# Tuning a minibinder against an acyl carrier protein

The starting design was a helical minibinder of 91 residues, modelled with its first two helices resting against an acyl carrier protein from an Alphaproteobacteria bacterium. All structures here, and the binding outcomes judged from them, were computed rather than measured.

Target sequence: MSKRRSRHSPGPEAIAKAVSEMLCRVCEQPAVALPGDLPLAEVPNIDSLRLLQAIALLEEQFSIEIEVVALERLQRVRDIVAIISDALPEE

Starting binder: SEELEEAIEEALEWLDEQIRALFDLIEEYAPGNFELYREAQEDLFEIYRRFRRALRRAESEEELAEVLREMREALDEFLEAFLEAIEELAQ

This is the structural model for those sequences.
């Protein structure tokens, strides 16, 4: 008898998992958990287009729109997690 | 229909190829002007996410054809504006 169906408010761990999976997917790498401290430039097989693909797909997955200016500040995996978390509506 | 879904996937692949070629062009012709480089990348990402969404939302061959026409126009306008900006800097 579950009446709670909010899939629009995932927790930080769920967001981090989705980010890692998407980065691995667009980079054609095995799905593994990427450390939050990992620099994005060190994601195997990453390039500018693949990063933008991951961002666009994550926008679709979470039904959000990430400010383009925020993309300038992305340096590590956790930065993507933070931007998604900030773009999600409050519970 | 399977035919529509296949056409949409082909259009998405074409979009990815165009976006990659334009990113390469930006890197080739604007390395000495950080502001032009950043502005061009932001404009290109906006085009990418707009048309990726529009392609995935197409519900008919007629709608897909309209999206493709708009997409080609936007990419042509981007390229024209970028080349004009490069020419102004070269003077």
């Amino acid at each position: 008898m579950s009446k709670r169906r909010s899939r629009h408010s995932p927790g930080p761990e769920a967001i981090a998992k989705a980010v890692s999976e998407m980065l691995c997917r667009v980079c054609e790498q095995p799905a593994v958990a990427l450390p939050g401290d990992l620099p994005l430039a060190e994601v195997p097989n990453i390039d500018s287009l693949r990063l933008l693909q991951a961002i666009a797909l994550l926008e679709e997955q979470f039904s959000i729109e990430i400010e383009v200016v925020a993309l300038e500040r992305l340096q590590r995996v956790r930065d993507i997690v933070a931007i998604i978390s900030d773009a999600l509506p409050e519970e | 229909s399977e035919e529509l879904e296949e056409a949409i996937e082909e259009a998405l692949e074409w979009l990815d190829e165009q976006i990659r070629a334009l990113f390469d062009l930006i890197e080739e012709y604007a390395p000495g002007n950080f502001e032009l480089y950043r502005e061009a990348q932001e404009d290109l990402f906006e085009i990418y996410r707009r048309f990726r969404r529009a392609l995935r939302r197409a519900e008919s061959e007629e709608e897909l054809a309209e999206v493709l026409r708009e997409m080609r126009e936007a990419l042509d306008e981007f390229l024209e504006a970028f080349l004009e900006a490069i020419e102004e800097l070269a003077q």

On binder helix 1, I19, R20 and F23 covered the target's L49 and L52, while D16 hydrogen-bonded to target Q53. On helix 2, F45 lay against a hydrophobic patch formed by target L52, V68 and L71. Around that patch, binder R38, R49, R53 and R56 made salt bridges with target glutamates.

Each candidate was made from, and compared with, the best design up to that point, called the parent sequence. Mutations always refer to the binder.

## Candidate 1: I47V

Binder I47, on helix 2, had no lasting contact with the target. Once I47V was introduced, the binder was predicted to hold the target as before. Valine made no lasting contact either, so the missing methyl group probably mattered little to the interface. The parent sequence was kept.

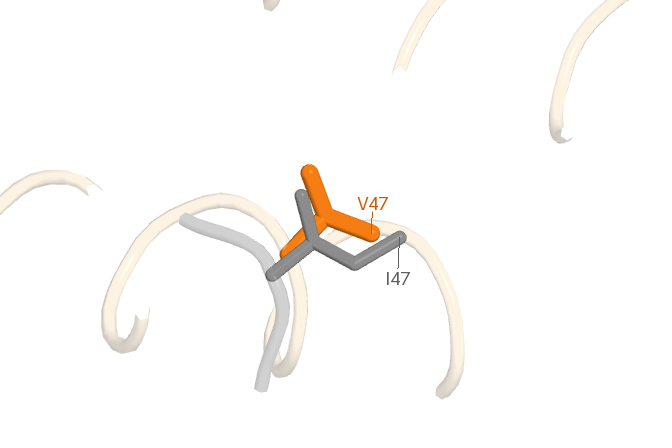
I47V, with no target residue near enough to draw; close-ups show the old side chain in gray, the new one in orange and target residues in blue. Only one of the repeated predictions is pictured each time, with dashes for its possible hydrogen bonds; only those that persist from model to model count as bonds in the text.

## Candidate 2: R20M/F45Y/Y48R

Binder R20 formed a salt bridge with target D47 and leaned on target L49, close to the like charge of target R50. Binder F45 covered the hydrophobic patch, and Y48 touched target Q53. With R20M/F45Y/Y48R, predicted binding came out far weaker than for the parent sequence. The variant could not be placed reliably on the target, so no single mutation could be blamed. All were discarded.

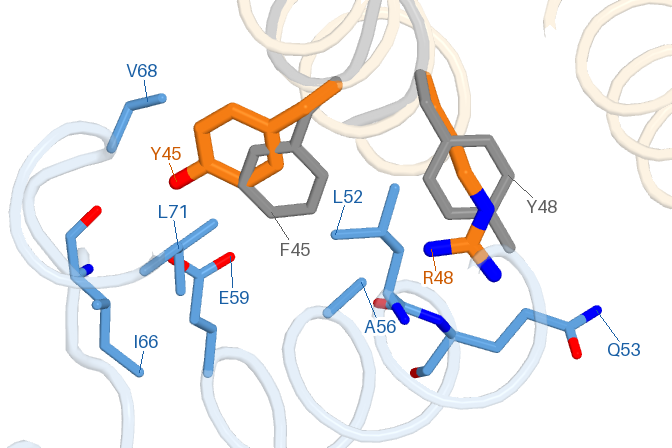
F45Y and Y48R laid onto the earlier design's pose, with target residues including L52, Q53, V68 and L71.

## Candidate 3: E46Q

Binder E46, on helix 2, rested against target V68. Computationally, the binder carrying E46Q bound comparably to the parent sequence. Glutamine, similar in shape but neutral, kept the same contact, which suggested that charge was unimportant here. E46 stayed.

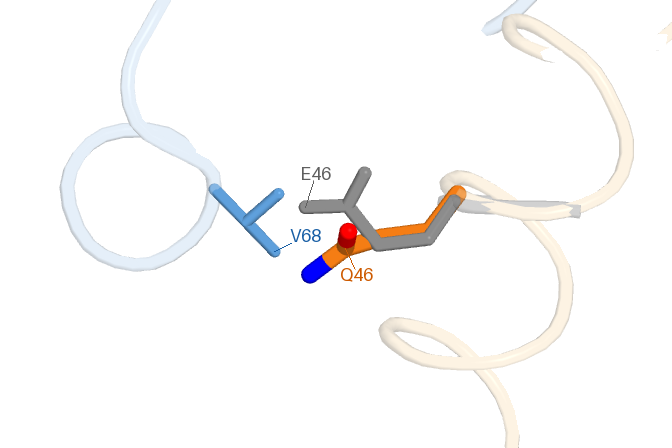
E46Q beside target V68.

## Candidate 4: E27L/F45M/Y48H

Binder E27, on helix 1, only grazed target S48, while F45 and Y48 met the hydrophobic patch and target Q53, respectively. By prediction, E27L/F45M/Y48H probably impaired binding severely. No trustworthy pose emerged. Replacing two large aromatic rings may have undermined the packing of helix 2, but the mutations were not tested separately, and none was kept.

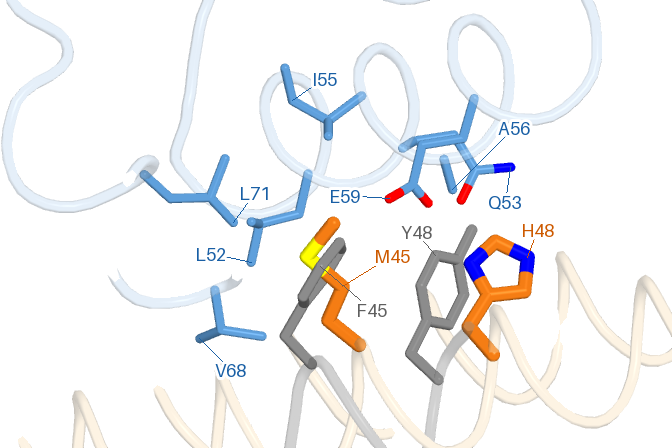
F45M and Y48H with target residues including L52, Q53, I55 and V68.

## Candidate 5: R20Y

This mutation replaced the helix 1 arginine that paired with target D47 and lay on target L49. The predicted outcome of R20Y was a less stable complex. The binder's placement became uncertain, leaving no contacts to interpret. A rigid, bulky ring may have fitted poorly where a flexible chain had been. R20 remained.

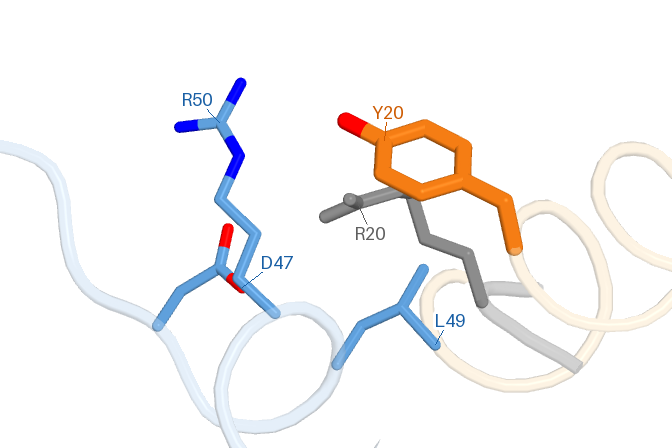
R20Y with target D47, L49 and R50.

## Candidate 6: F23L

Binder F23, on helix 1, sat against target L52. Here is what F23L did in the model: it raised affinity. Leucine reached target S48 and L49 as well as L52, and binder R49 gained packing against target E65. The smaller, branched side chain seemed to settle more easily against the start of the target helix while remaining hydrophobic. This variant became the parent sequence.

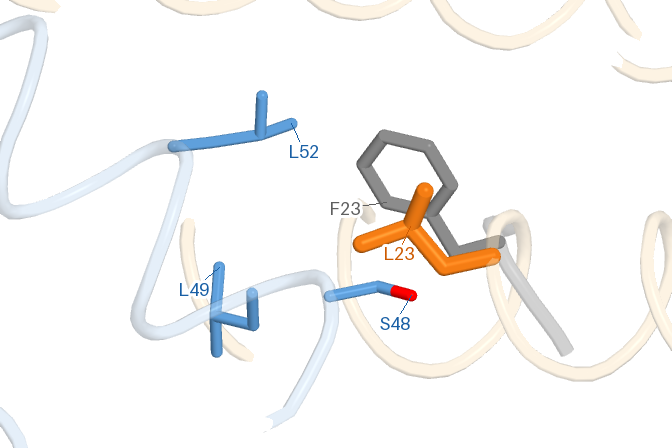
F23L with target S48, L49 and L52.

## Candidate 7: E13D/R20Q/Q41I

On binder helix 1, E13 had no persistent target contact and R20 engaged target D47 and L49. On helix 2, Q41 just brushed target S48. Once E13D/R20Q/Q41I was introduced, the binder was predicted to hold the target more loosely. Q20 still touched target L49 but lacked the salt bridge, and neither D13 nor I41 held a contact. The lost charge pair was a plausible cause, though not isolated here. The set was dropped.

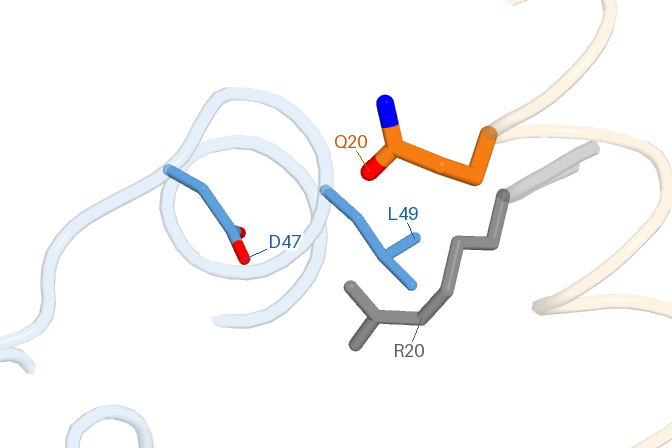
R20Q with target D47 and L49.

## Candidate 8: L23Y/R49Y/R52H

Binder L23 lay against target S48, L49 and L52. On helix 2, R49 paired with target E59, touched target E65 and hydrogen-bonded to the backbone of target I66, while R52 touched target L57 and paired with target E60. With L23Y/R49Y/R52H, computed binding came out much weaker than for the parent sequence. There was no dependable pose. Removing positive charges opposite an acidic surface could have been responsible, as could the larger, more polar residue at binder position 23. The parent sequence stood.

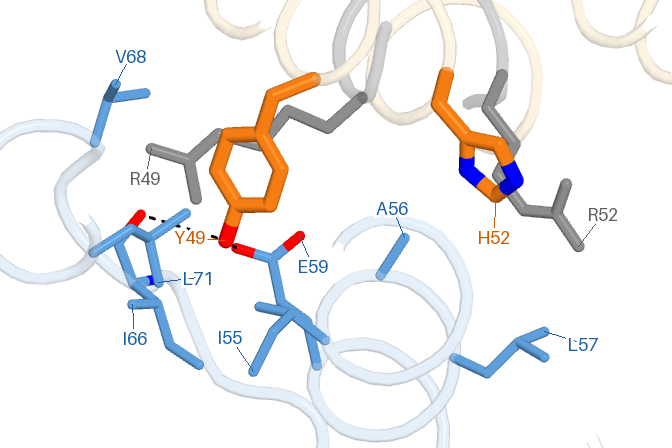
R49Y and R52H with target residues including L57, E59 and I66.

## Candidate 9: E42Q

Binder E42, on helix 2, touched target V68 and lay near the like charge of target E72. Computationally, the binder carrying E42Q bound far more favorably than the parent sequence. Q42 contacted target V68 and V69, and binder F45 extended its packing to target E59 and I66, although binder R56 lost its salt bridge to target E60. The amide probably relieved repulsion between the carboxylates while preserving the side chain's shape. E42Q was carried forward alongside F23L.

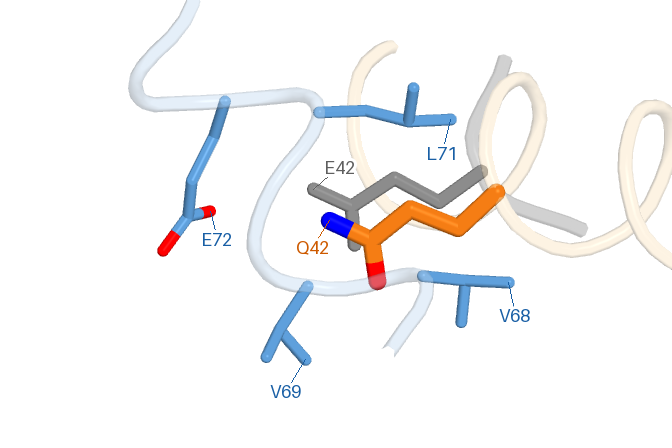
E42Q with target V68, V69, L71 and E72.

## Candidate 10: R20Q

Binder R20, still paired with target D47 and resting on target L49, was now changed to glutamine alone. According to the model, R20Q probably impaired binding. Q20 kept the packing but not the salt bridge. Binder E27 also lost a hydrogen bond to target S48, and F45 lost touch with target I66. In this parent sequence, the arginine apparently helped seat the wider interface, and it was retained.

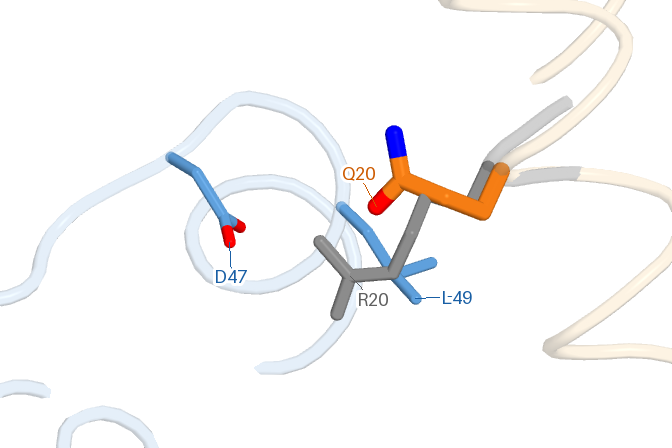
R20Q beside target D47 and L49.

## Candidate 11: L23H

Binder L23 nestled against target S48, L49 and L52. The computed outcome of L23H was a greatly destabilized complex. Histidine hydrogen-bonded to target S48 and touched target L49, but no longer met target L52. The hydrogen bonds from binder D16 to target Q53 and from binder E27 to target S48 also disappeared. A new polar contact seemed a poor exchange for hydrophobic cover of the target's leucine, and the mutation was rejected.

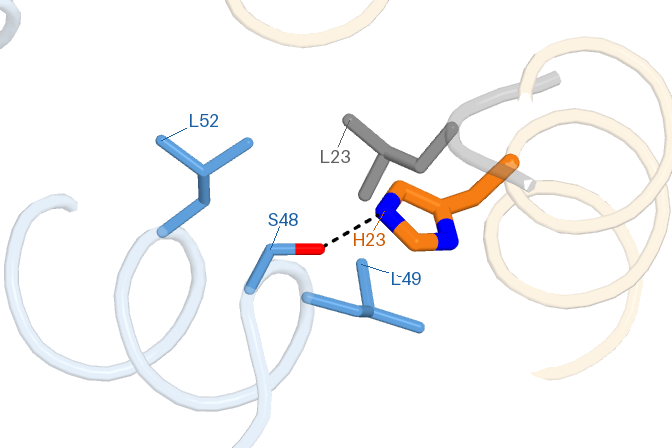
L23H with target S48, L49 and L52.

## Candidate 12: L12I/R38M/F45Y

Binder L12, on helix 1, had no regular target partner. R38 formed a salt bridge with target E72, and F45 spanned target L52, I55, A56, E59, I66, V68 and L71. As for what L12I/R38M/F45Y did, it left predicted affinity essentially unchanged. I12 stayed out of contact, and M38 touched target E72 without a charge pair. Y45 kept most of the ring's packing and hydrogen-bonded to target E59 and the backbone of target A56. Gains and losses may have cancelled, or each may have been small. The parent sequence was kept.

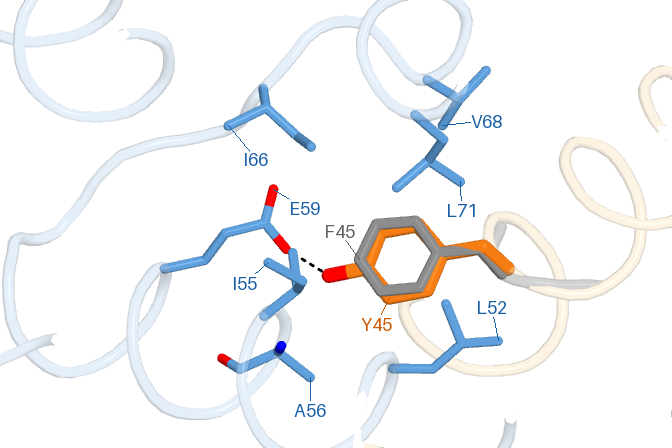
F45Y with target residues including L52, A56, E59 and V68.

## Candidate 13: R20Q/R38M/F45Y

Binder R20 and R38 paired with target D47 and E72, respectively, and F45 occupied the hydrophobic patch. Once R20Q/R38M/F45Y was in place, the modelled binder held the target more loosely. M38 and Y45 made the same contacts as in candidate 12, while Q20 kept only target L49. That comparison pointed to R20Q as the likely cost, in agreement with candidate 10. Nothing was carried forward.

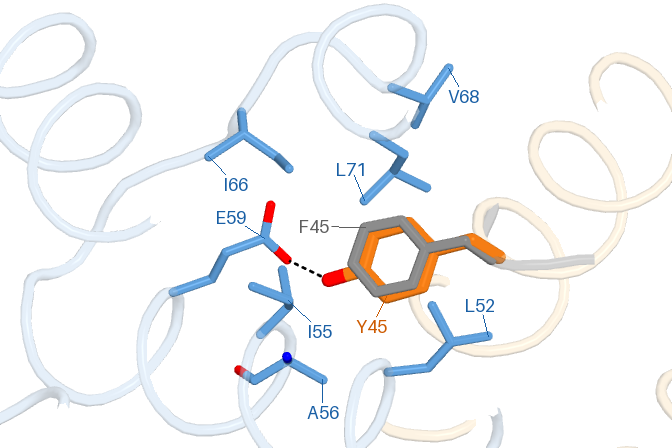
F45Y among target residues including I55, A56, E59 and L71.

## Candidate 14: R52T

Binder R52, on helix 2, formed a salt bridge with target E60. With R52T, predicted binding came out weaker than for the parent sequence. Threonine, short and uncharged, made no sustained contact. Binder R53 picked up a salt bridge to target E60, but apparently could not make up the loss. Threonine's low preference for helices may also have contributed. R52 stayed.

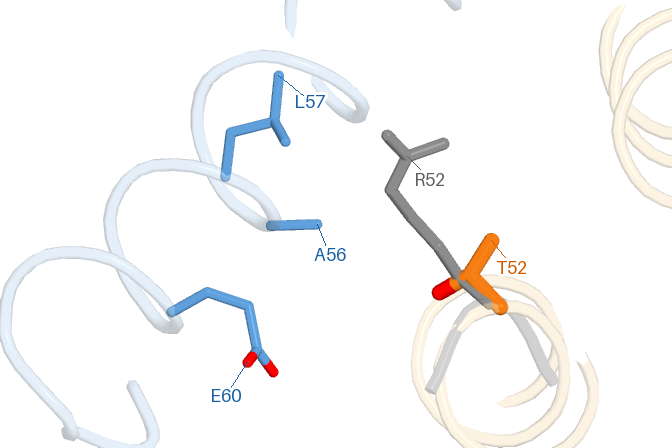
R52T with target A56, L57 and E60.

## Candidate 15: L55I

Binder L55, on helix 2, did not consistently touch the target. Computationally, the binder carrying L55I bound about as well as the parent sequence. Isoleucine likewise stayed off the interface, which probably explained the tolerance. Binder R56 regained its salt bridge to target E60 without evident benefit, and the mutation was not kept.

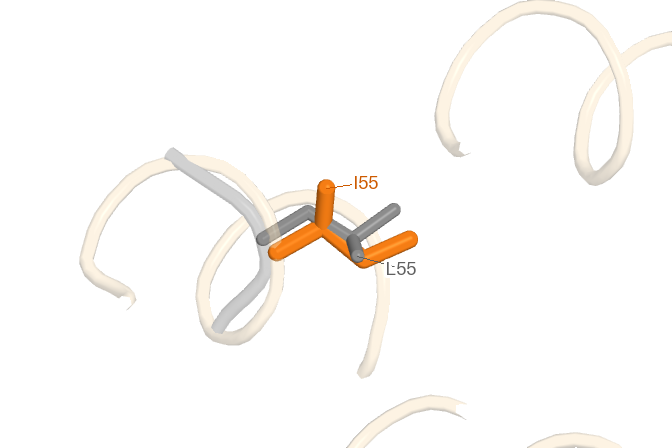
L55I, with no target residue close enough to be shown.

## Candidate 16: L23F/R38Q/R56K

Binder L23 contacted target S48, L49 and L52. On helix 2, R38 paired with target E72, and R56 scarcely reached target E60. Judging by the prediction, L23F/R38Q/R56K probably improved binding.

The restored F23 lay against target S48 and L52. Q38 touched target E72 and hydrogen-bonded to its backbone, and K56 formed a salt bridge with target E60. Binder Y37 replaced E27 as a hydrogen-bond partner of target S48, and binder Q41 gained packing against target L71. Helix 2 may have been better anchored at both ends, but the credit could not be assigned to one mutation. All three entered the parent sequence.

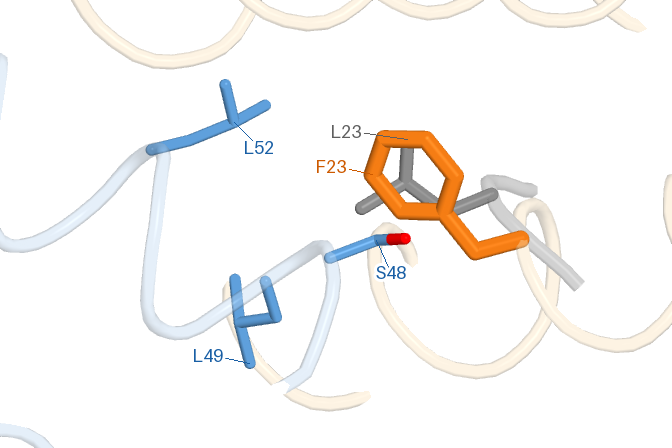
L23F with target S48, L49 and L52.

## Candidate 17: R20Q

In the new parent sequence, binder R20 still paired with target D47, touched target L49 and lay near target R50. The predicted outcome of R20Q was a complex of about the same stability. Q20 again kept only the packing against target L49, while binder D16 lost touch with that leucine and binder E46 with target V68. The contacts did not explain why the earlier penalty vanished, though the interface may have come to depend less on this salt bridge. R20 was retained.

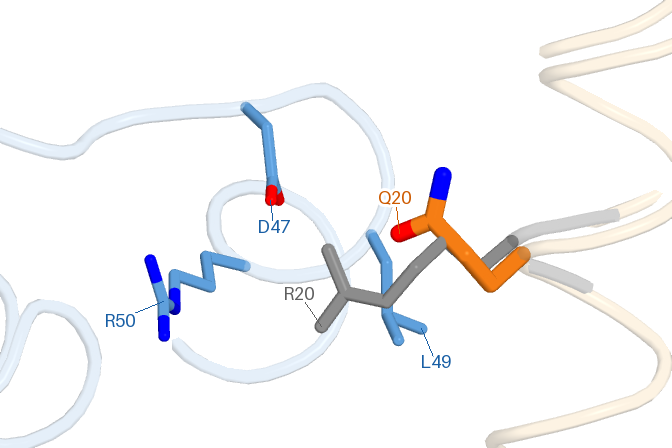
R20Q with target D47, L49 and R50.

## Candidate 18: F23L/F45Y/E62A

Binder F23 rested on target S48 and L52, F45 covered the hydrophobic patch, and E62, on helix 3, had no stable target contact. Here is what F23L/F45Y/E62A did: it kept computed affinity about the same. L23 added contact with target L49, Y45 again hydrogen-bonded to target E59 and the backbone of target A56, and A62 remained uninvolved. Target S48 exchanged binder Y37 for E27 as its partner, so the added contacts may have been offset. The parent sequence stood.

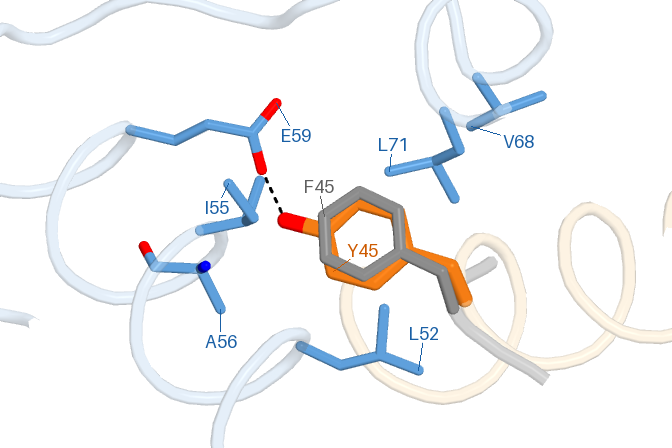
F45Y with target L52, I55, A56, E59, V68 and L71.

## The final design

The best design was candidate 16, which differed from the start by R38Q/E42Q/R56K, since position 23 had returned to phenylalanine. It was predicted to bind far better than the starting design, with a confidently modelled interface.

Final binder: SEELEEAIEEALEWLDEQIRALFDLIEEYAPGNFELYQEAQQDLFEIYRRFRRALKRAESEEELAEVLREMREALDEFLEAFLEAIEELAQ

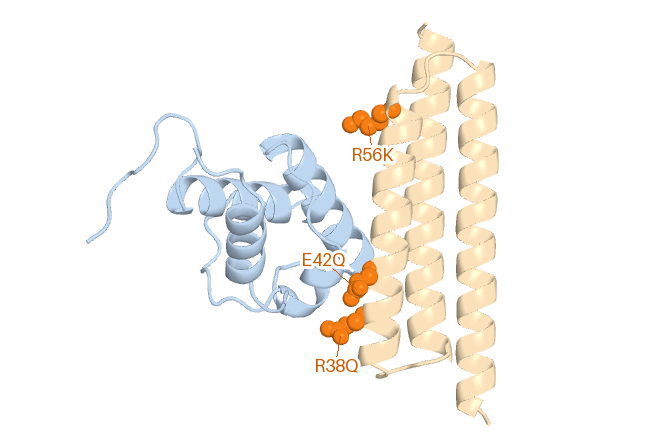
The whole final complex, with the target in pale blue, the binder in pale orange and side chains that differ from the start as orange spheres.

## What this target wants from a binder

The predictions favored a hydrophobic center. An aromatic ring at binder position 45 covered target L52, I55, A56, V68 and L71. Phenylalanine served there, and tyrosine was tolerated in some combinations without a net gain. Binder I19 covered target L49, and position 23 needed a nonpolar side chain against target L52. Leucine beat phenylalanine in the starting design, but later combinations showed no clear preference.

Around that center, the predictions favored long, positive side chains at binder positions 49, 52, 53 and 56, facing target E59, E60 and E65. Near target V68 and E72 they favored neutral glutamine at binder position 42, the largest gain from a single mutation, while glutamine at 38 was part of a successful combination. Arginine was the safest choice at binder position 20, opposite target D47, although glutamine matched it in the final design.

The predictions argued against a negative charge at binder position 42, histidine at 23, tyrosine at 20 and threonine at 52. Combinations that replaced both F45 and Y48, or both R49 and R52, also fared badly, and conservative mutations away from the interface offered no expected gain.